Biochemist: A tyrosine stands out at this site, on a target helix that also carries a row of glutamates. The target is a RelE family toxin from Chitinophagaceae, and the design is a 78-residue minibinder.

Target: MSYQVVFQSEAVIDTQTAFEWYEQQRSGLGYELIEEIEEALERLSRHPQHYSAPNQKYRKLRIKRFPYLIIFEIEDLKVIVIAVRRISQEPIH

Starting binder: MKKFTEEEKKAIEEMTEIAYEELKKMGVNVSEEEVKKVAEEVMEDIVKYMKPSKKRVFTFVIQLFAKEIAEKIAKKKQ

Backbone model:
Amino acid sequence: MSYQVVFQSEAVIDTQTAFEWYEQQRSGLGYELIEEIEEALERLSRHPQHYSAPNQKYRKLRIKRFPYLIIFEIEDLKVIVIAVRRISQEPIH
Amino acid sequence: MKKFTEEEKKAIEEMTEIAYEELKKMGVNVSEEEVKKVAEEVMEDIVKYMKPSKKRVFTFVIQLFAKEIAEKIAKKKQ
């Protein structure tokens, strides 16, 4: 069975911000980021519980070539993406 | 020749519909045909820079780029 992947509006904005930043660096680079996010979402749609401990509310997936985390939770048969954050922006205690 | 696959045509239509509805809510006066032209330009970039994706993952791309299309048009109209 596969999970429906849903983006919260803040996660869409996060992704747009990252996309636009990479496009300013080099044409096409933002599209490469989106492609890698898309590939990660496909993995999440199949095996979302593979990432982090089951009793945590929020789970994290690292993007392969880019320093970004997809932050998500699982509700029933949905994967809810709540943020897409650059690794250096992740708070520490 | 700018020929889209059937899946790409469907994606263009979906991006157009979502972006048009968003622009209507924003009070921006634009035709659906004008929105579709911008959506076709975005699809050309997607095809140029991204590998073809399966139908299922296109939903994410559609949502993301529909918002980009709407914002691009809204900036032009101001």
């Amino acid at each position: 069975m596969s999970y429906q992947v849903v983006f919260q509006s803040e996660a869409v904005i996060d992704t747009q911000t990252a996309f636009e930043w990479y496009e300013q660096q080099r044409s096409g680079l933002g599209y490469e980021l989106i492609e890698e996010i898309e590939e990660a979402l496909e993995r999440l749609s199949r095996h979302p519980q593979h990432y982090s401990a089951p009793n945590q509310k929020y789970r994290k997936l690292r993007i392969k070539r880019f320093p970004y985390l997809i932050i998500f939770e699982i509700e029933d048969l949905k994967v809810i993406v709540i943020a897409v954050r650059r690794i250096s922006q992740e708070p520490i205690h | 020749m700018k020929k889209f696959t059937e899946e790409e045509k469907k994606a263009i239509e979906e991006m157009t519909e979502i972006a048009y509805e968003e622009l209507k809510k924003m009070g921006v006066n634009v035709s659906e045909e004008e929105v579709k032209k911008v959506a076709e330009e975005v699809m050309e970039d997607i095809v140029k820079y991204m590998k073809p994706s399966k139908k299922r993952v296109f939903t994410f791309v559609i949502q993301l780029f529909a918002k980009e299309i709407a914002e691009k048009i809204a900036k032009k109209k101001q």

How do the two meet?

Structural biologist: Every structure and every outcome here is computed, and none is measured. That tyrosine is the target's Tyr31, and the end of the binder's second helix lies against it. The following binder loop runs past target Glu35. The third helix then lays Phe60, Leu64 and Phe65 across a hydrophobic stretch that includes target Phe7, Phe19, Ile34, Ile37 and Leu41, and continues toward target Gln16 and Glu20. Each mutant is compared with its parent, the best design up to that point.

Biochemist: What does K67N do, in the binder's third helix?

Structural biologist: It is predicted to improve binding. Lys67 only rests against target Gln16, whereas Asn67 makes a hydrogen bond to it. A short amide is a natural partner for another amide, and that probably outweighs the contact lost between binder Leu64 and target Ile34. This mutant becomes the parent.

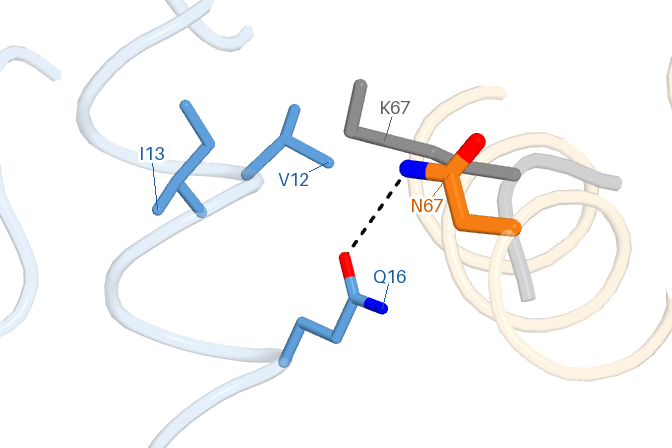
K67N beside target Val12, Ile13 and Gln16, with the old side chain in gray, the new one in orange and the target's residues in blue. Throughout, dashed lines are the polar contacts of just the one model drawn; the text goes by what most predictions agree on, which may be fewer bonds.

Biochemist: And S53K, in the loop before that helix?

Structural biologist: Computed binding goes up. Ser53 has no lasting contact, and Lys53 only grazes target Glu38 and Glu42, but binder Arg56 now forms a salt bridge with Glu38. The likely benefit is extra positive charge facing an acidic surface. Lys53 is carried forward along with Asn67.

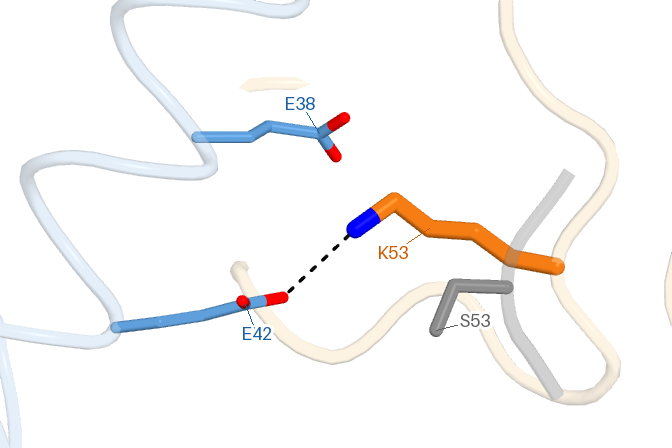
S53K with target Glu38 and Glu42.

Biochemist: How does F65I fare in the third helix?

Structural biologist: Predicted affinity is far lower. Phe65 lies against target Phe19, Tyr31 and Ile34, while isoleucine merely brushes Tyr31. Binder Leu64 regains Ile34, but Phe60 loses target Ile37 and Glu71 loses a hydrogen bond to target Gln16. It seems that a shorter, branched side chain cannot span the target's aromatic residues as the ring does. Phe65 stays.

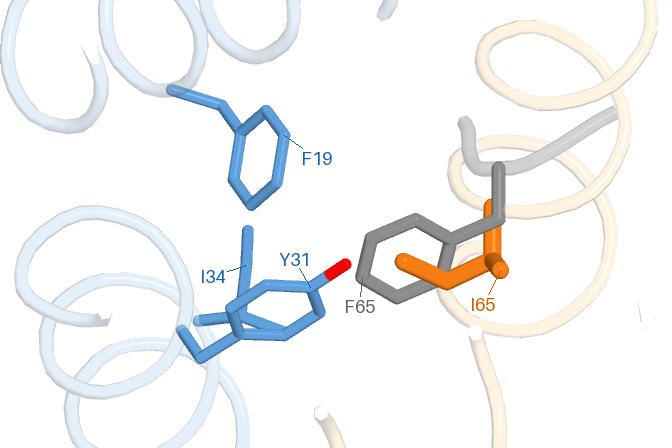
F65I with target Phe19, Tyr31 and Ile34.

Biochemist: What about F60L, near the start of the same helix?

Structural biologist: The calculation disfavors it. Phe60 sits against target Phe7, Ile37 and Leu41. Leucine keeps Phe7 and Ile37 and picks up Thr15, but lets go of Leu41. Nearby, binder Phe58 comes away from target Val5, Leu41 and Glu42. The smaller side chain may seat this end of the helix less well, and the parent is unchanged.

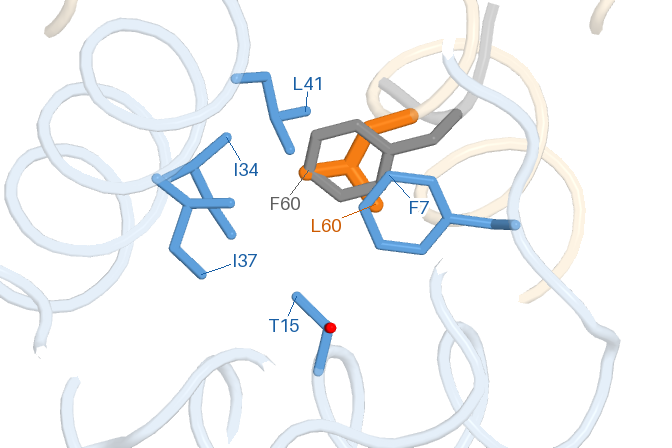
F60L with target Phe7, Thr15, Ile34, Ile37 and Leu41.

Biochemist: Back in the loop, what happens with R56K?

Structural biologist: Predicted affinity is about the same. Arginine's salt bridge with target Glu38 disappears, and lysine finds no regular partner. Meanwhile binder Phe58 gains contact with Glu38, and Leu64 with target Phe19. Those gains may compensate, or keeping the positive charge may matter more than that particular bridge. The parent keeps Arg56.

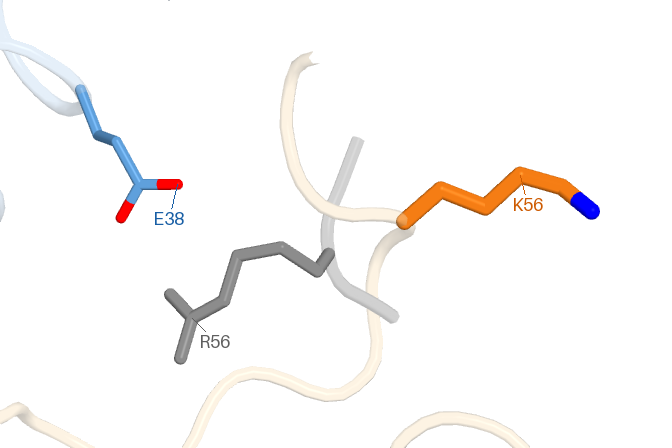
R56K with target Glu38.

Biochemist: And methionine at position 60, F60M?

Structural biologist: It comes out level with the parent in the prediction. Of the ring's partners on the target, methionine retains Phe7 but loses Ile37 and Leu41, while binder Leu64 picks up target Ile34. A flexible hydrophobic chain is apparently tolerated in this parent, although the thinner contacts do not explain why. The swap is not kept.

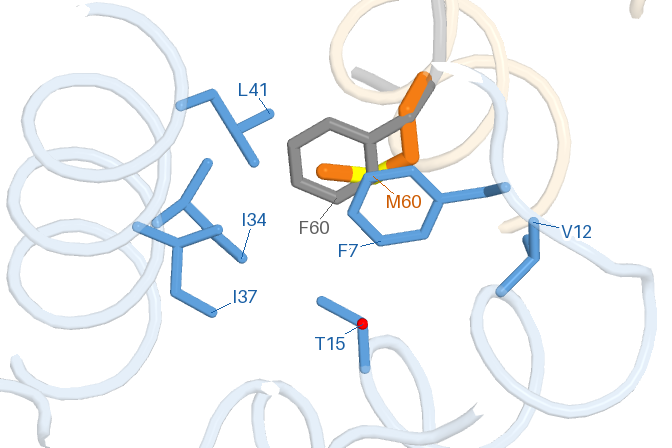
F60M with target Phe7, Val12, Thr15, Ile34, Ile37 and Leu41.

Biochemist: What does D45Y do in the second helix?

Structural biologist: Computed binding hardly moves. Aspartate and tyrosine both lie against target Tyr31. Elsewhere, binder Val42 reaches Tyr31, Lys53 forms a salt bridge with target Glu35, and Phe58 meets target Glu38. Against that, binder Tyr49 leaves target Ser27, Glu68 leaves target Glu20, and Glu71 loses its hydrogen bond to Gln16. It looks like an even trade, and Asp45 remains.

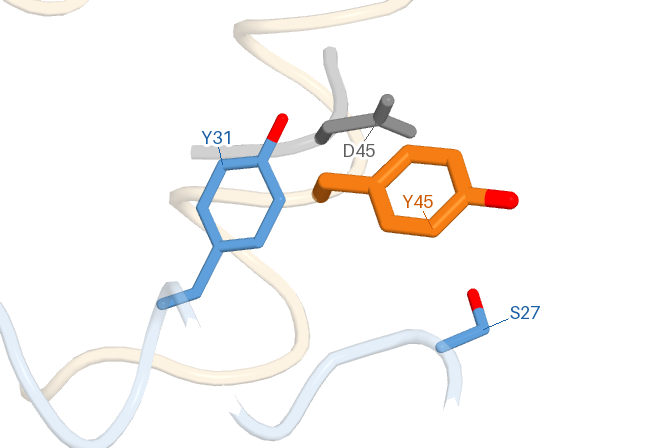
D45Y with target Ser27 and Tyr31.

Biochemist: One turn along, what about Y49N?

Structural biologist: That mutant comes out ahead in the prediction. Tyr49 covers target Ser27, Gly28 and Tyr31, whereas asparagine touches only Tyr31, and binder Asp45 and Ile46 lose Tyr31 as well. In the third helix, though, Leu64 gains target Phe19 and Asn67 fits more closely against Gln16. Removing a bulky ring at the edge may let that helix settle better. This is the new parent, carrying Asn49, Lys53 and Asn67.

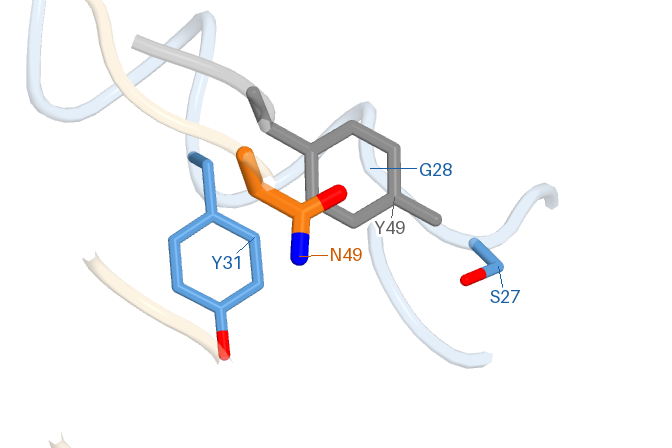
Y49N with target Ser27, Gly28 and Tyr31.

Biochemist: How does N67P compare with that parent?

Structural biologist: It is predicted to impair binding severely. Asn67 nestles against target Gln16 and hydrogen-bonds to it, while proline scarcely reaches it. Binder Glu68 also loses its hydrogen bond to Gln16, and both Leu64 and Glu68 leave target Phe19. A new bond from the Leu64 backbone to Gln16, and contact between binder Val57 and target Glu38, do not make up for this. Proline has no backbone NH, so it probably distorts the helix besides removing the side-chain amide. Asn67 stays.

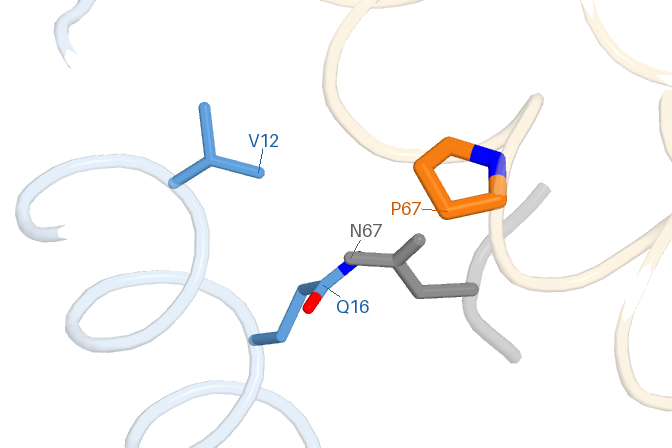
N67P with target Val12 and Gln16.

Biochemist: And V57N, in the loop?

Structural biologist: Computed binding goes down. Neither valine nor asparagine makes a consistent contact with the target, so the local contacts give no explanation. Farther along the binder, Leu64 loses target Phe19 and Asn67 fits less closely against Gln16, although Glu68 moves onto Gln16. Valine may help position the third helix indirectly, and it is retained.

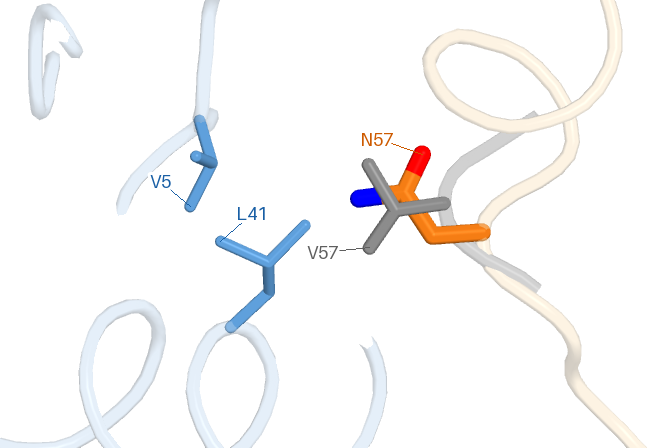
V57N with target Val5 and Leu41.

Biochemist: What does F60M give now that the parent has Asn49?

Structural biologist: This time it falls far behind in the prediction. In this parent, Phe60 contacts target Phe7, Ile37, Glu38 and Leu41. Methionine reaches only Phe7 and Thr15, and the salt bridge from binder Arg56 to Glu38 is lost. With less contact around Tyr31, the binder may depend more heavily on the ring at 60. A swap that is neutral in one parent can be costly in another, and Phe60 stays.

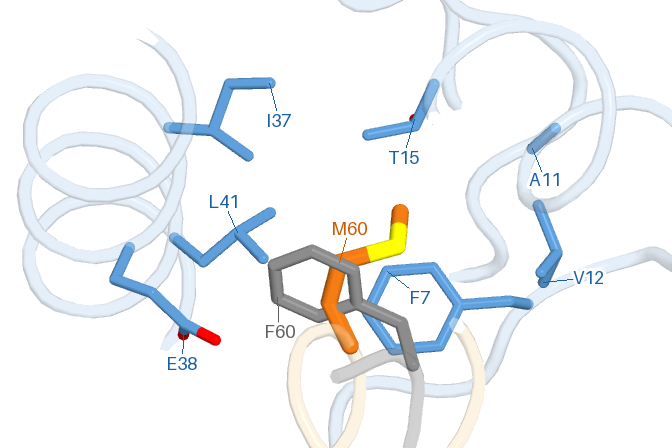
F60M with target Phe7, Thr15, Ile37, Glu38 and Leu41.

Biochemist: Next door, what is the effect of V61L?

Structural biologist: The calculation strongly disfavors it. Val61 fits against target Glu38, while leucine, despite being larger, makes only glancing contact with Ile34 and Glu38. Binder Leu64 also loses target Phe19. My reading is that the space suits a compact side chain and a longer one nudges the helix out of place. The parent keeps valine.

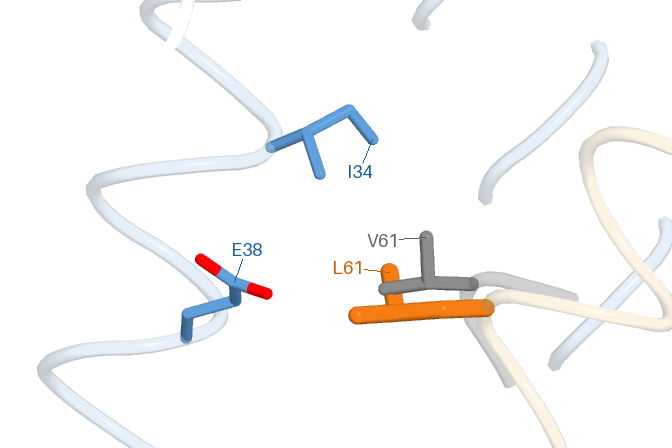
V61L with target Ile34 and Glu38.

Biochemist: What happens with F60N?

Structural biologist: Predicted affinity is much lower. Asparagine holds on to target Leu41 but gives up Phe7, Ile37 and Glu38, and binder Asn67 sits less snugly against Gln16. A small polar amide is presumably a poor match for this largely hydrophobic patch, which it can neither fill nor readily hydrogen-bond to. Phe60 remains.

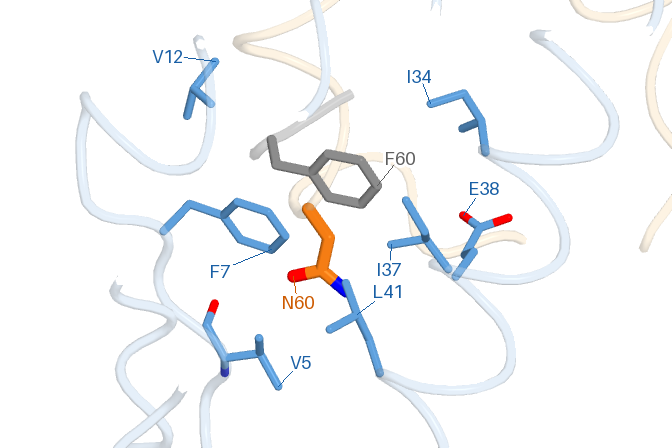
F60N with target Phe7, Ile37, Glu38 and Leu41.

Biochemist: And N29E, in an earlier loop of the binder?

Structural biologist: The calculation shows no real preference. Neither residue engages the target, and the interface contacts are unchanged. The added negative charge is probably too distant to matter. The parent stays as it is.

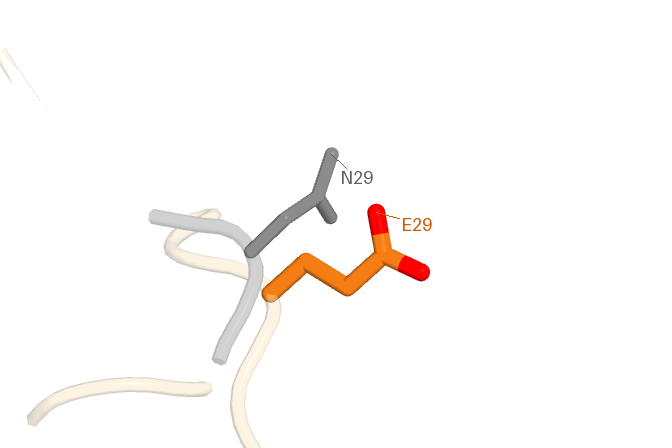
N29E, with no target residue close enough to be drawn.

Biochemist: How does E71Q do, farther down the third helix?

Structural biologist: It comes out behind in the prediction. Both glutamate and glutamine hydrogen-bond to target Gln16, and the swap removes a like charge near target Glu20, which might be expected to help. However, binder Leu64 loses Phe19. The charged carboxylate may be the better acceptor for Gln16, but the contacts do not settle the reason. Glu71 is kept.

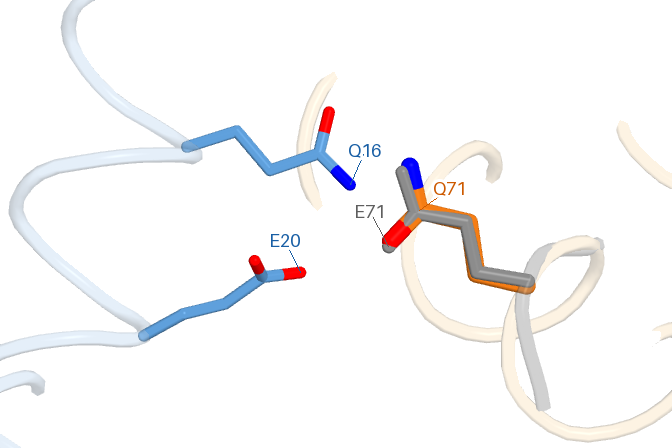
E71Q with target Gln16 and Glu20.

Biochemist: What about K53E, in the loop facing the glutamates?

Structural biologist: It is predicted to impair binding. In this parent, Lys53 forms a salt bridge with target Glu39. Glutamate finds no stable partner, and binder Leu64 again leaves Phe19. Lysine ranks above both serine and glutamate here, which fits the idea that this acidic surface prefers a positive neighbor. Lys53 stays.

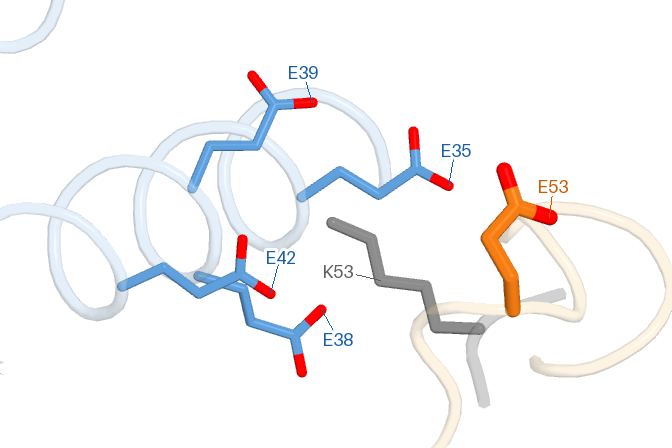
K53E with target Glu35, Glu38, Glu39 and Glu42.

Biochemist: Which design is best overall?

Structural biologist: The one combining K67N, S53K and Y49N. Its predicted affinity is far higher than that of the starting binder, and its interface is modelled with confidence.

Final binder: MKKFTEEEKKAIEEMTEIAYEELKKMGVNVSEEEVKKVAEEVMEDIVKNMKPKKKRVFTFVIQLFANEIAEKIAKKKQ

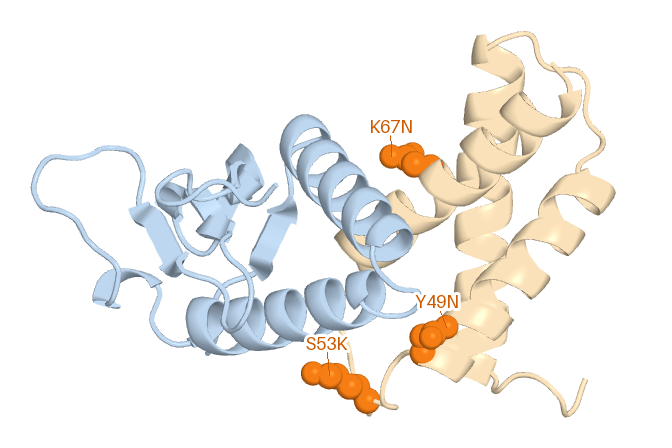
The whole final complex, with the target in pale blue, the binder in pale orange and the side chains that differ from the start as orange spheres.

Biochemist: So what does this target want from a binder?

Structural biologist: The predictions favor a helix anchored by aromatic rings, with binder Phe60 against target Phe7, Ile37 and Leu41, and Phe65 against target Phe19 and Tyr31. Between them they favor a compact valine at 61. Binder Leu64 lies on target Thr15, Gln16 and Phe19, and several disfavored mutants lose its Phe19 contact. Target Gln16 is best served by hydrogen-bonding partners, here binder Asn67, Glu68 and Glu71.

In the binder's loop, the predictions favor positive charge facing target Glu38 and Glu39, supplied by Lys53 and Arg56, while Met50 and the backbone of Lys51 hold on to target Glu35. Beside target Tyr31, a small asparagine at 49 does better than tyrosine. The predictions argue against replacing either anchoring ring, lengthening the side chain at 61, putting proline at 67 or placing an acid at 53. They also disfavor asparagine at 57 and glutamine at 71, harmless as those swaps look from their own contacts.